# Reading an antibody interface with an AlpA family protein

The target is an AlpA family phage regulatory protein from Pseudomonadota.

Target sequence: MATQIPFHNLPDSALLREKEMIPLLPWSAPTLWRRVKTGSFPQPIRLEGRITCWRWGDVRQWLDAQAQKVAA

Starting antibody Fv, with each chain numbered sequentially: VH: EVQLVQSGAEVKKPGSSVKVSCKASGGIFSRYPLSWVRQAPGQGLEWMGGIFLILGSISYAQKFQGRVTITADESTSTAYMELSSLRSEDTAVYYCARMPILFHPDGSWGQGTLVTVSS VL: NFMLTQPHSVSESPGKTVTISCTRSSGKISKKLVYWYQQRPGSAPTTVIYRGKERPSGVPDRFSGSIDSSSNSASLTISGLKTEDEADYYCQSDIWHMALLVFGGGTKLTVL

The predicted pose of the binder on its target:
């Protein structure tokens, strides 16, 4: 008998809001927005009538880069 | 500091299922990844899967795909791992663990839950 | 997919230094997070190294971690060995992707 178990991975196209990203980052919200402004963190997507979001692929890529720095 | 308290030891028959609970305190339950890791007697650590509620992410190791279900109840800060179609090879200590992640190095492990599968 | 390979056992005398290796089978290890766990008999594992070389609060500085790109490996080094260091040690790869989490096979450290 096969057991149906969901397997979930966020696709790179998934959209994350600030609340969902903060747990992955070493910063509070003010610092996050300063980093966005200076270009040291990925730019969000701003859609008319929608809340500001980030593409998971962009965030994941940034996290990968930080992990390489820590490993070095 | 996150503390993880697991349900008690279980003795199960082959072909049955077991559901182990893991209650978290300290920290915000949905904001860190929680993994299930097992260890058969005299053997190493084996990752079974994990859940990261705020990302809506559940992952299972390929070996356990189809037999393991990981769920969580945020209102009680409790995660669950259910393993079905038990075999004697499933006799092990089952841990829940908050694994360290890149910017949050604190990790913690539950005390472990022994599941014995015997006739 | 990849594997992390550790020696099955290592031994050394009190006061000496031991190094436990963790070799990654595919993909470059210097680009991945590495964590080290200590497990004493009958106890749950505890973290002794995270992010390849950093120590959690409370872990003695005689525990250190390193990465060697040329051998595609990580190492846990324990200097000034004490009998209380006798335990099983596991390396583990990054979990932030939630797609794959791998433990090494474990190394039993004996302090003679």
């Amino acid at each position: 008998m096969a057991t149906q178990i969901p397997f979930h991975n966020l696709p790179d196209s998934a959209l994350l809001r600030e609340k969902e990203m903060i747990p992955l980052l070493p910063w509070s919200a003010p610092t996050l927005w300063r980093r966005v402004k200076t270009g040291s963190f990925p730019q969000p997507i701003r859609l008319e009538g929608r809340i500001t979001c980030w593409r998971w692929g962009d965030v994941r890529q940034w996290l990968d880069a930080q992990a390489q720095k820590v490993a070095a | 500091e996150v503390q993880l308290v697991q349900s008690g030891a279980e003795v199960k028959k082959p072909g049955s299922s077991v559901k182990v609970s893991c209650k978290a305190s300290g920290g915000i339950f949905s904001r860190y990844p929680l993994s299930w890791v097992r260890q058969a007697p005299g053997q190493g650590l084996e990752w079974m899967g994990g859940i990261f509620l705020i990302l809506g992410s559940i992952s299972y190791a390929q070996k356990f795909q189809g037999r393991v279900t990981i769920t969580a109840d945020e209102s009680t800060s409790t995660a669950y791992m259910e393993l079905s179609s038990l075999r004697s090879e499933d006799t092990a200590v089952y841990y829940c663990a908050r694994m360290p992640i890149l910017f949050h190095p604190d990790g913690s492990w539950g005390q472990g839950t022994l599941v014995t599968v015997s006739s | 997919n990849f594997m992390l390979t550790q020696p099955h056992s290592v031994s050394e005398s009190p006061g000496k230094t031991v190094t436990i290796s963790c070799t990654r089978s595919s993909g470059k290890i210097s680009k991945k997070l590495v964590y080290w766990y200590q497990q004493r008999p009958g106890s749950a594992p505890t973290t002794v190294i995270y992010r390849g070389k950093e120590r959690p609060s409370g872990v003695p500085d005689r525990f250190s971690g390193s990465i060697d790109s040329s051998s595609n490996s990580a190492s846990l080094t324990i200097s000034g060995l004490k009998t209380e260091d006798e335990a099983d040690y596991y390396c583990q790869s990054d979990i932030w992707h939630m797609a794959l989490l791998v433990f090494g096979g474990g190394t039993k450290l004996t302090v003679l």

All structures and binding outcomes here are computational estimates, and none has been measured.

## Step 1: Heavy Arg31Leu + heavy Ile54Val

Is binding lower or higher after these mutations?

Prediction: Lower, so the starting design remains the incumbent, the best so far. Heavy Arg31 in CDR-H1 rests against target Pro23, and heavy Ile54 in CDR-H2 meets target Glu20 and Pro23. Shortening both may uncover the proline, but the variant cannot be placed reliably enough to tell.

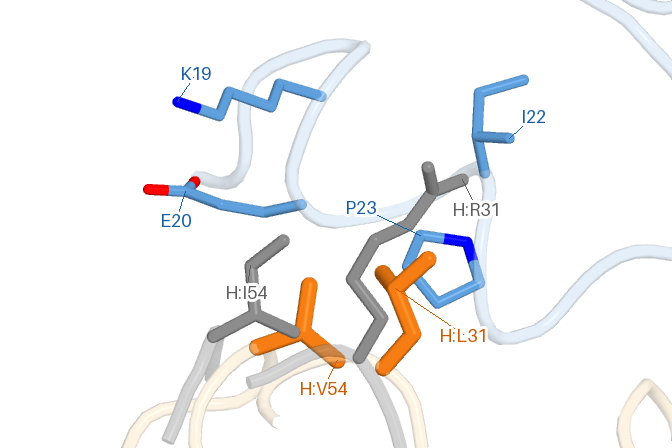
Heavy Arg31Leu + Ile54Val is overlaid on the earlier pose near target Glu20 and Pro23, with old side chains gray, new ones orange and target residues blue. The close-ups each come from a single predicted structure, whose polar contacts are dashed; only those that persist from model to model count as bonds in the text.

## Step 2: Heavy Phe103Ile + light Glu54Leu

Does this pair enhance binding?

Prediction: No, it diminishes it. Heavy Phe103 in CDR-H3 nestles among target Leu25, Pro26, Trp62, Leu63 and Gln66, while light Glu54 only grazes target Val70. Losing the aromatic ring is the likelier cause, though the mutations come together and the new pose is uncertain.

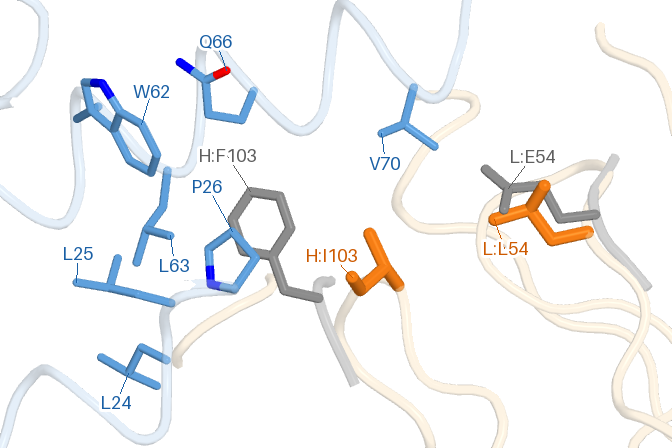
Heavy Phe103Ile + light Glu54Leu is overlaid on the earlier pose near target Leu25, Trp62 and Val70.

## Step 3: Heavy Arg31His + heavy Ser59Thr

Do these mutations raise, lower or preserve binding?

Prediction: They raise it, and both carry forward. Histidine at heavy 31 lies against target Pro23 as arginine did, and threonine at heavy 59 brushes target Phe7 and Asn9 as serine did. The pose shifts, but these unchanged contacts do not explain the gain.

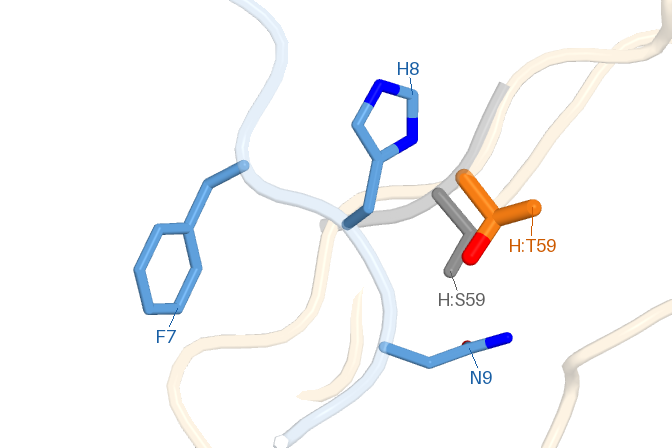
Heavy Ser59Thr is shown with target Phe7, His8 and Asn9.

## Step 4: Heavy Ile58Leu + light Gly52Asn

Is binding weaker or stronger with this pair?

Prediction: Stronger, making this the incumbent. Neither position has a steady contact beforehand. Now heavy Leu58 skims target Phe7, and light Asn52 just reaches target Ala71.

As the pose shifts, light Trp96 gains target Trp56 and light Met98 gains target Asn9, while light Leu33 leaves target Ala67. The added CDR-L3 packing may account for the benefit, which cannot be assigned to either mutation alone.

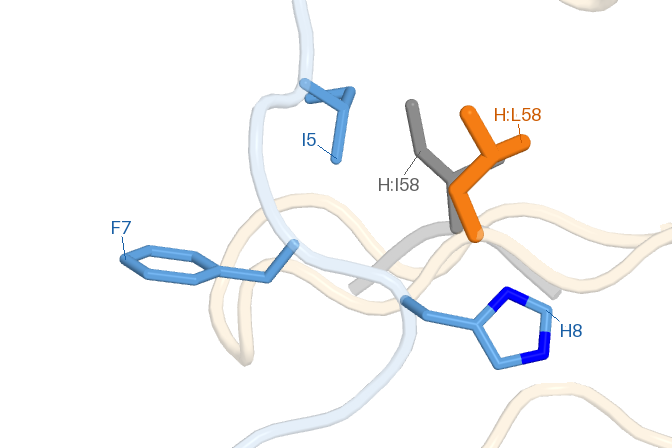
Heavy Ile58Leu is shown with target Ile5, Phe7 and His8.

## Step 5: Light Leu33Phe

Is binding enhanced by an aromatic ring at this CDR-L1 position?

Prediction: No, it is greatly diminished. Light Leu33 sits against target Ala71, whereas phenylalanine meets target Ala67 and Val70, and light Arg51 loses its contact with that valine. The ring may be too bulky to share this stretch of helix with its neighbors.

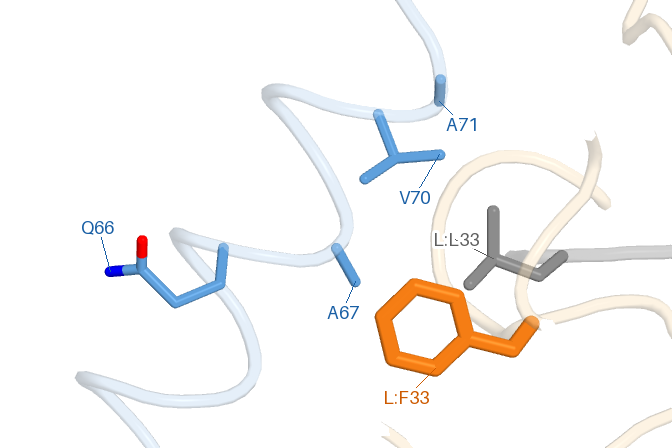
Light Leu33Phe is shown with target Ala67, Val70 and Ala71.

## Step 6: Heavy His31Asp + light Leu33Tyr

Does this combination raise, lower or preserve binding?

Prediction: It lowers it sharply. In the incumbent, heavy His31 touches target Pro23 and light Leu33 touches target Ala71. The variant has no dependable pose. Tyrosine may crowd the helix as suggested for phenylalanine, although a negative charge beside the nonpolar proline could also contribute.

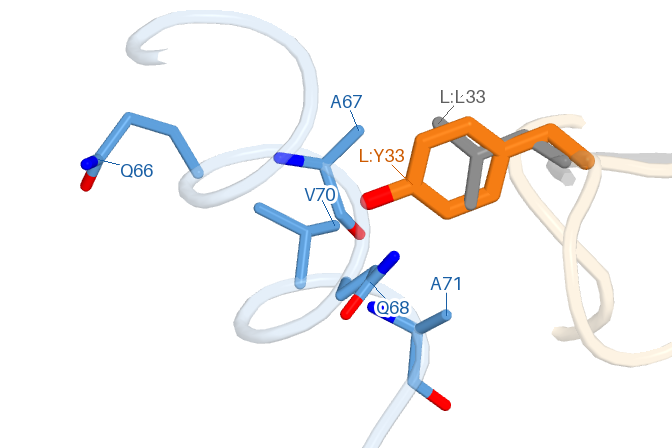
Light Leu33Tyr is overlaid on the earlier pose near target Ala67, Val70 and Ala71.

## Step 7: Heavy Leu102Lys

Is binding lower or higher with lysine here in CDR-H3?

Prediction: Much lower. Heavy Leu102 lies along target Gln66, Ala67 and Val70. Where lysine would settle is unclear, but this uncharged patch probably offers little compensation for stripping water from its charged tip.

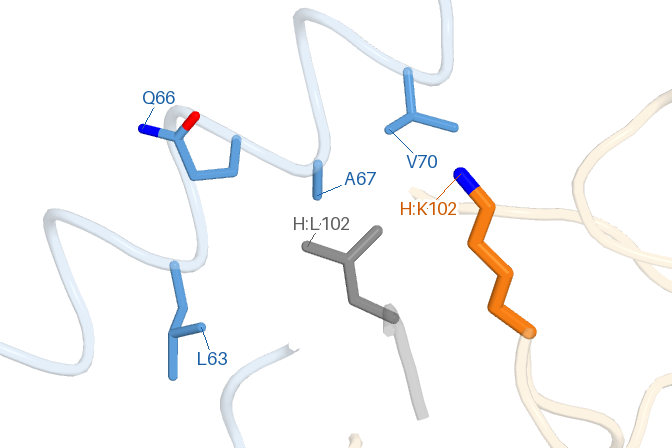
Heavy Leu102Lys is overlaid on the earlier pose near target Gln66, Ala67 and Val70.

## Step 8: Heavy Leu55Ile + light Ser30Gly

Do these mutations enhance binding?

Prediction: No, they diminish it. Heavy Leu55 reaches target Leu10, Leu24 and Trp56, but isoleucine keeps only the first. Glycine at light 30 gives up serine's faint touch on target Ala71.

Light Lys32 gains a salt bridge to target Asp64, and light Leu33 regains target Ala67, yet these do not compensate. Isoleucine branches closer to the backbone than leucine and may fit the hydrophobic patch less well.

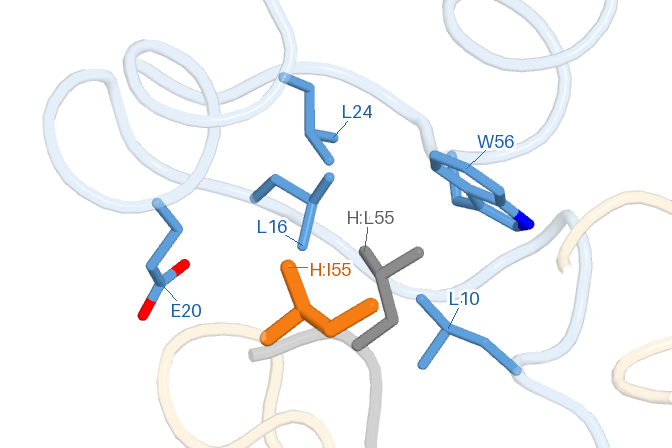
Heavy Leu55Ile is shown with target Leu10, Leu24 and Trp56.

## Step 9: Heavy Gly56Lys + heavy Leu102Phe

Is binding raised, lowered or preserved by this pair?

Prediction: Lowered. Heavy Gly56 grazes target Phe7, while lysine finds no lasting partner. Phenylalanine at heavy 102 retains target Gln66, Ala67 and Val70. Light Leu33 picks up target Ala67, but light Arg51 loses target Val70 and light Trp96 loses target Trp56. Either larger side chain might be disturbing the light chain's fit.

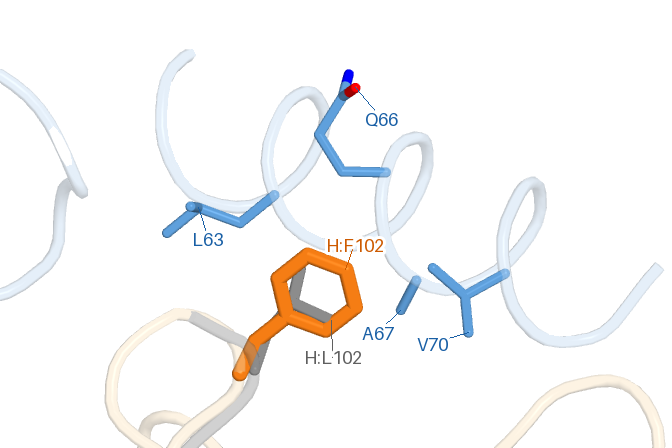
Heavy Leu102Phe is shown with target Gln66, Ala67 and Val70.

## Step 10: Heavy Leu102Gly

Is binding lower or higher without this side chain?

Prediction: Far lower. Glycine has nothing to replace leucine's packing against target Gln66, Ala67 and Val70, and it may loosen the loop. No trustworthy pose emerges, but alongside the lysine and phenylalanine variants, the result suggests a preference for a medium-sized hydrophobic residue.

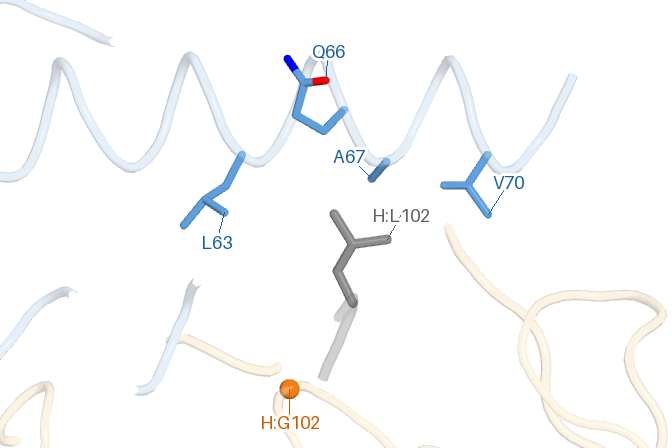
Heavy Leu102Gly is overlaid on the earlier pose near target Gln66, Ala67 and Val70.

## Step 11: Heavy Leu55Thr + light Asn52Glu

Is binding enhanced in this variant?

Prediction: No, it falls steeply. Heavy Leu55 covers target Leu10, Leu24 and Trp56, while light Asn52 only brushes target Ala71. The new contacts cannot be assigned with confidence. Threonine adds polarity to isoleucine's early branching and probably suits the hydrophobic patch poorly, though the glutamate may share responsibility.

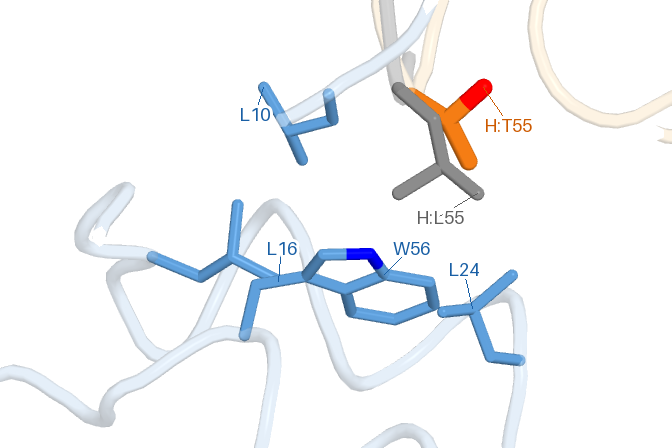
Heavy Leu55Thr is overlaid on the earlier pose near target Leu10, Leu24 and Trp56.

## Step 12: Heavy Ile101Val

Does removing one carbon here raise, lower or preserve binding?

Prediction: It lowers it. Heavy Ile101 in CDR-H3 presses against target Leu24, and valine, apparently too short, makes no consistent contact. Heavy Leu55 gains target Leu16 without making up the difference.

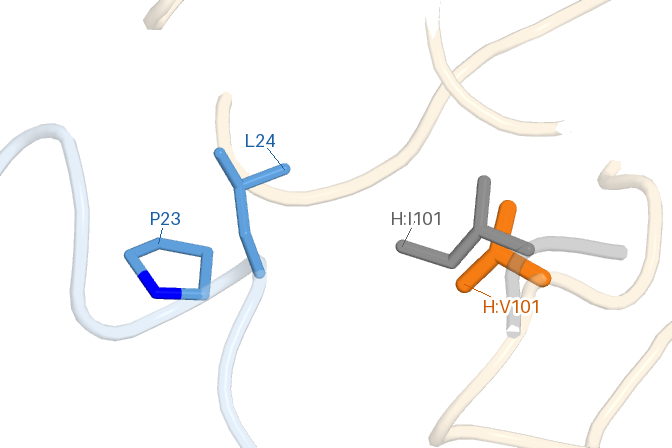
Heavy Ile101Val is shown with target Pro23 and Leu24.

## Step 13: Light Leu101Tyr

Is binding lower or higher after this CDR-L3 mutation?

Prediction: Much higher, and the variant becomes the incumbent. Neither leucine nor tyrosine holds a steady contact with the target. Elsewhere, heavy Leu55 gains target Leu16 and light Trp96 loses target Trp56, which does not explain so large an effect. Tyrosine may act indirectly by supporting the binding loops.

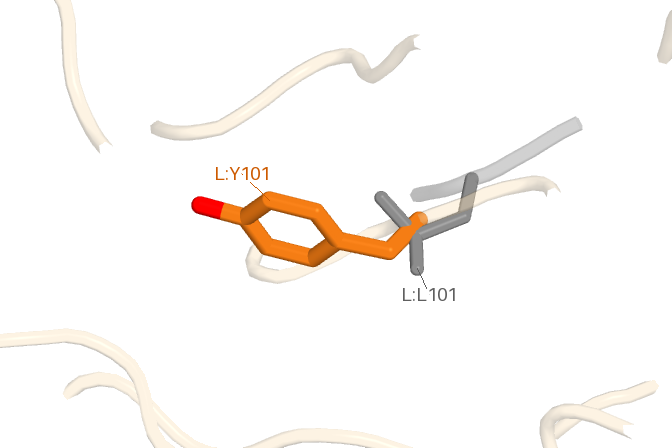
Light Leu101Tyr is shown with no target residue close enough to draw.

## Step 14: Heavy Leu58Tyr

Does tyrosine at this CDR-H2 position enhance binding?

Prediction: No, binding is essentially unaltered, and the incumbent stays. Heavy Leu58 now rests on target Ile5. Tyrosine instead meets target Phe7 and His8, with a backbone-to-backbone hydrogen bond to the histidine.

The heavy Gly56 backbone also bonds to target His8, while heavy Thr59 and Gln65 reach target Ile5 and Pro6, respectively. The cost of ordering this target loop might offset the extra contacts.

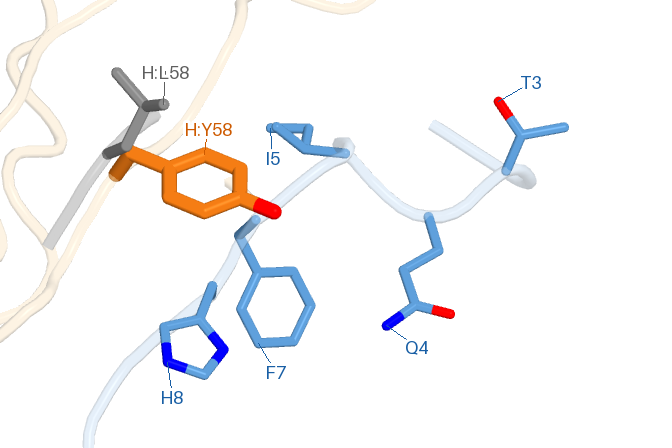
Heavy Leu58Tyr is shown with target Ile5, Phe7 and His8.

## Step 15: Heavy Leu58Ile + heavy Thr59Trp

Do these neighboring mutations raise, lower or preserve binding?

Prediction: They lower it. Heavy position 58 trades its packing against target Ile5 for glancing contacts with target Gln4, Ile5 and Pro6. At heavy 59, where threonine has no stable partner, tryptophan lies against target Pro6 and Phe7.

The pose moves, bringing heavy Phe52 and Leu55 onto target Phe7 and letting heavy Ser57 hydrogen-bond to the target Ile5 backbone. Meanwhile, light His97 loses target Trp56 and light Met98 loses target Asn9. The new grip on the loop seems to come at the expense of CDR-L3.

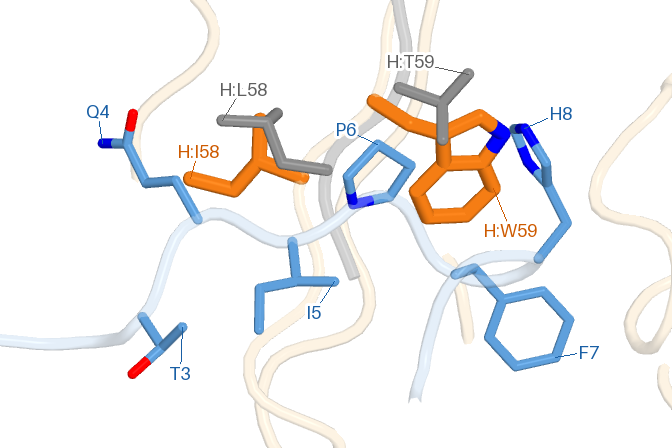
Heavy Leu58Ile + Thr59Trp is shown with target Gln4, Ile5, Pro6 and Phe7.

## What this target wants from a binder

The best design is the incumbent from step 13, predicted to bind far better than the start. It carries heavy Arg31His + Ile58Leu + Ser59Thr and light Gly52Asn + Leu101Tyr, and its interface is modelled with confidence.

Final sequence: VH: EVQLVQSGAEVKKPGSSVKVSCKASGGIFSHYPLSWVRQAPGQGLEWMGGIFLILGSLTYAQKFQGRVTITADESTSTAYMELSSLRSEDTAVYYCARMPILFHPDGSWGQGTLVTVSS VL: NFMLTQPHSVSESPGKTVTISCTRSSGKISKKLVYWYQQRPGSAPTTVIYRNKERPSGVPDRFSGSIDSSSNSASLTISGLKTEDEADYYCQSDIWHMALYVFGGGTKLTVL

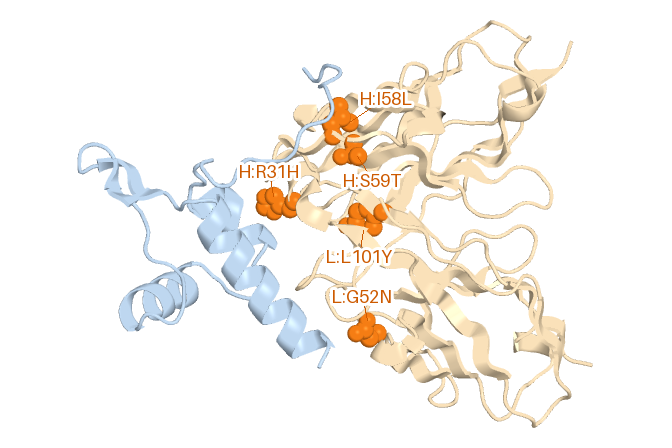
The final complex is shown with the target pale blue, the binder pale orange and side chains that differ from the start as orange spheres.

The predictions favor a closely fitted hydrophobic center built on CDR-H3. That means isoleucine at heavy 101 reaching target Leu24, leucine at heavy 102 along target Gln66, Ala67 and Val70, and probably an aromatic ring at heavy 103 between target Leu25 and Trp62. Heavy His104, never varied, adds hydrogen bonds to the target backbone at Pro23 and Leu25.

Beside this center, heavy His31, Phe52, Ile54 and Leu55 cover the surface around target Pro23 and Leu24, with leucine apparently preferred at heavy 55. Light 33 favors leucine over an aromatic ring against target Val70 and Ala71. Light Trp96, His97 and Met98 extend the interface to target Leu63, Trp56 and Asn9, and tyrosine is strongly favored at light 101 despite making no steady contact.

The predictions argue against shortening the central side chains, putting lysine or glycine at heavy 102, or enlarging light 33. Paired mutations also caution against isoleucine or threonine at heavy 55. Piling contacts onto the target's N-terminal loop with aromatics at heavy 58 or 59 brings no predicted gain in these variants, so preserving the hydrophobic fit comes first.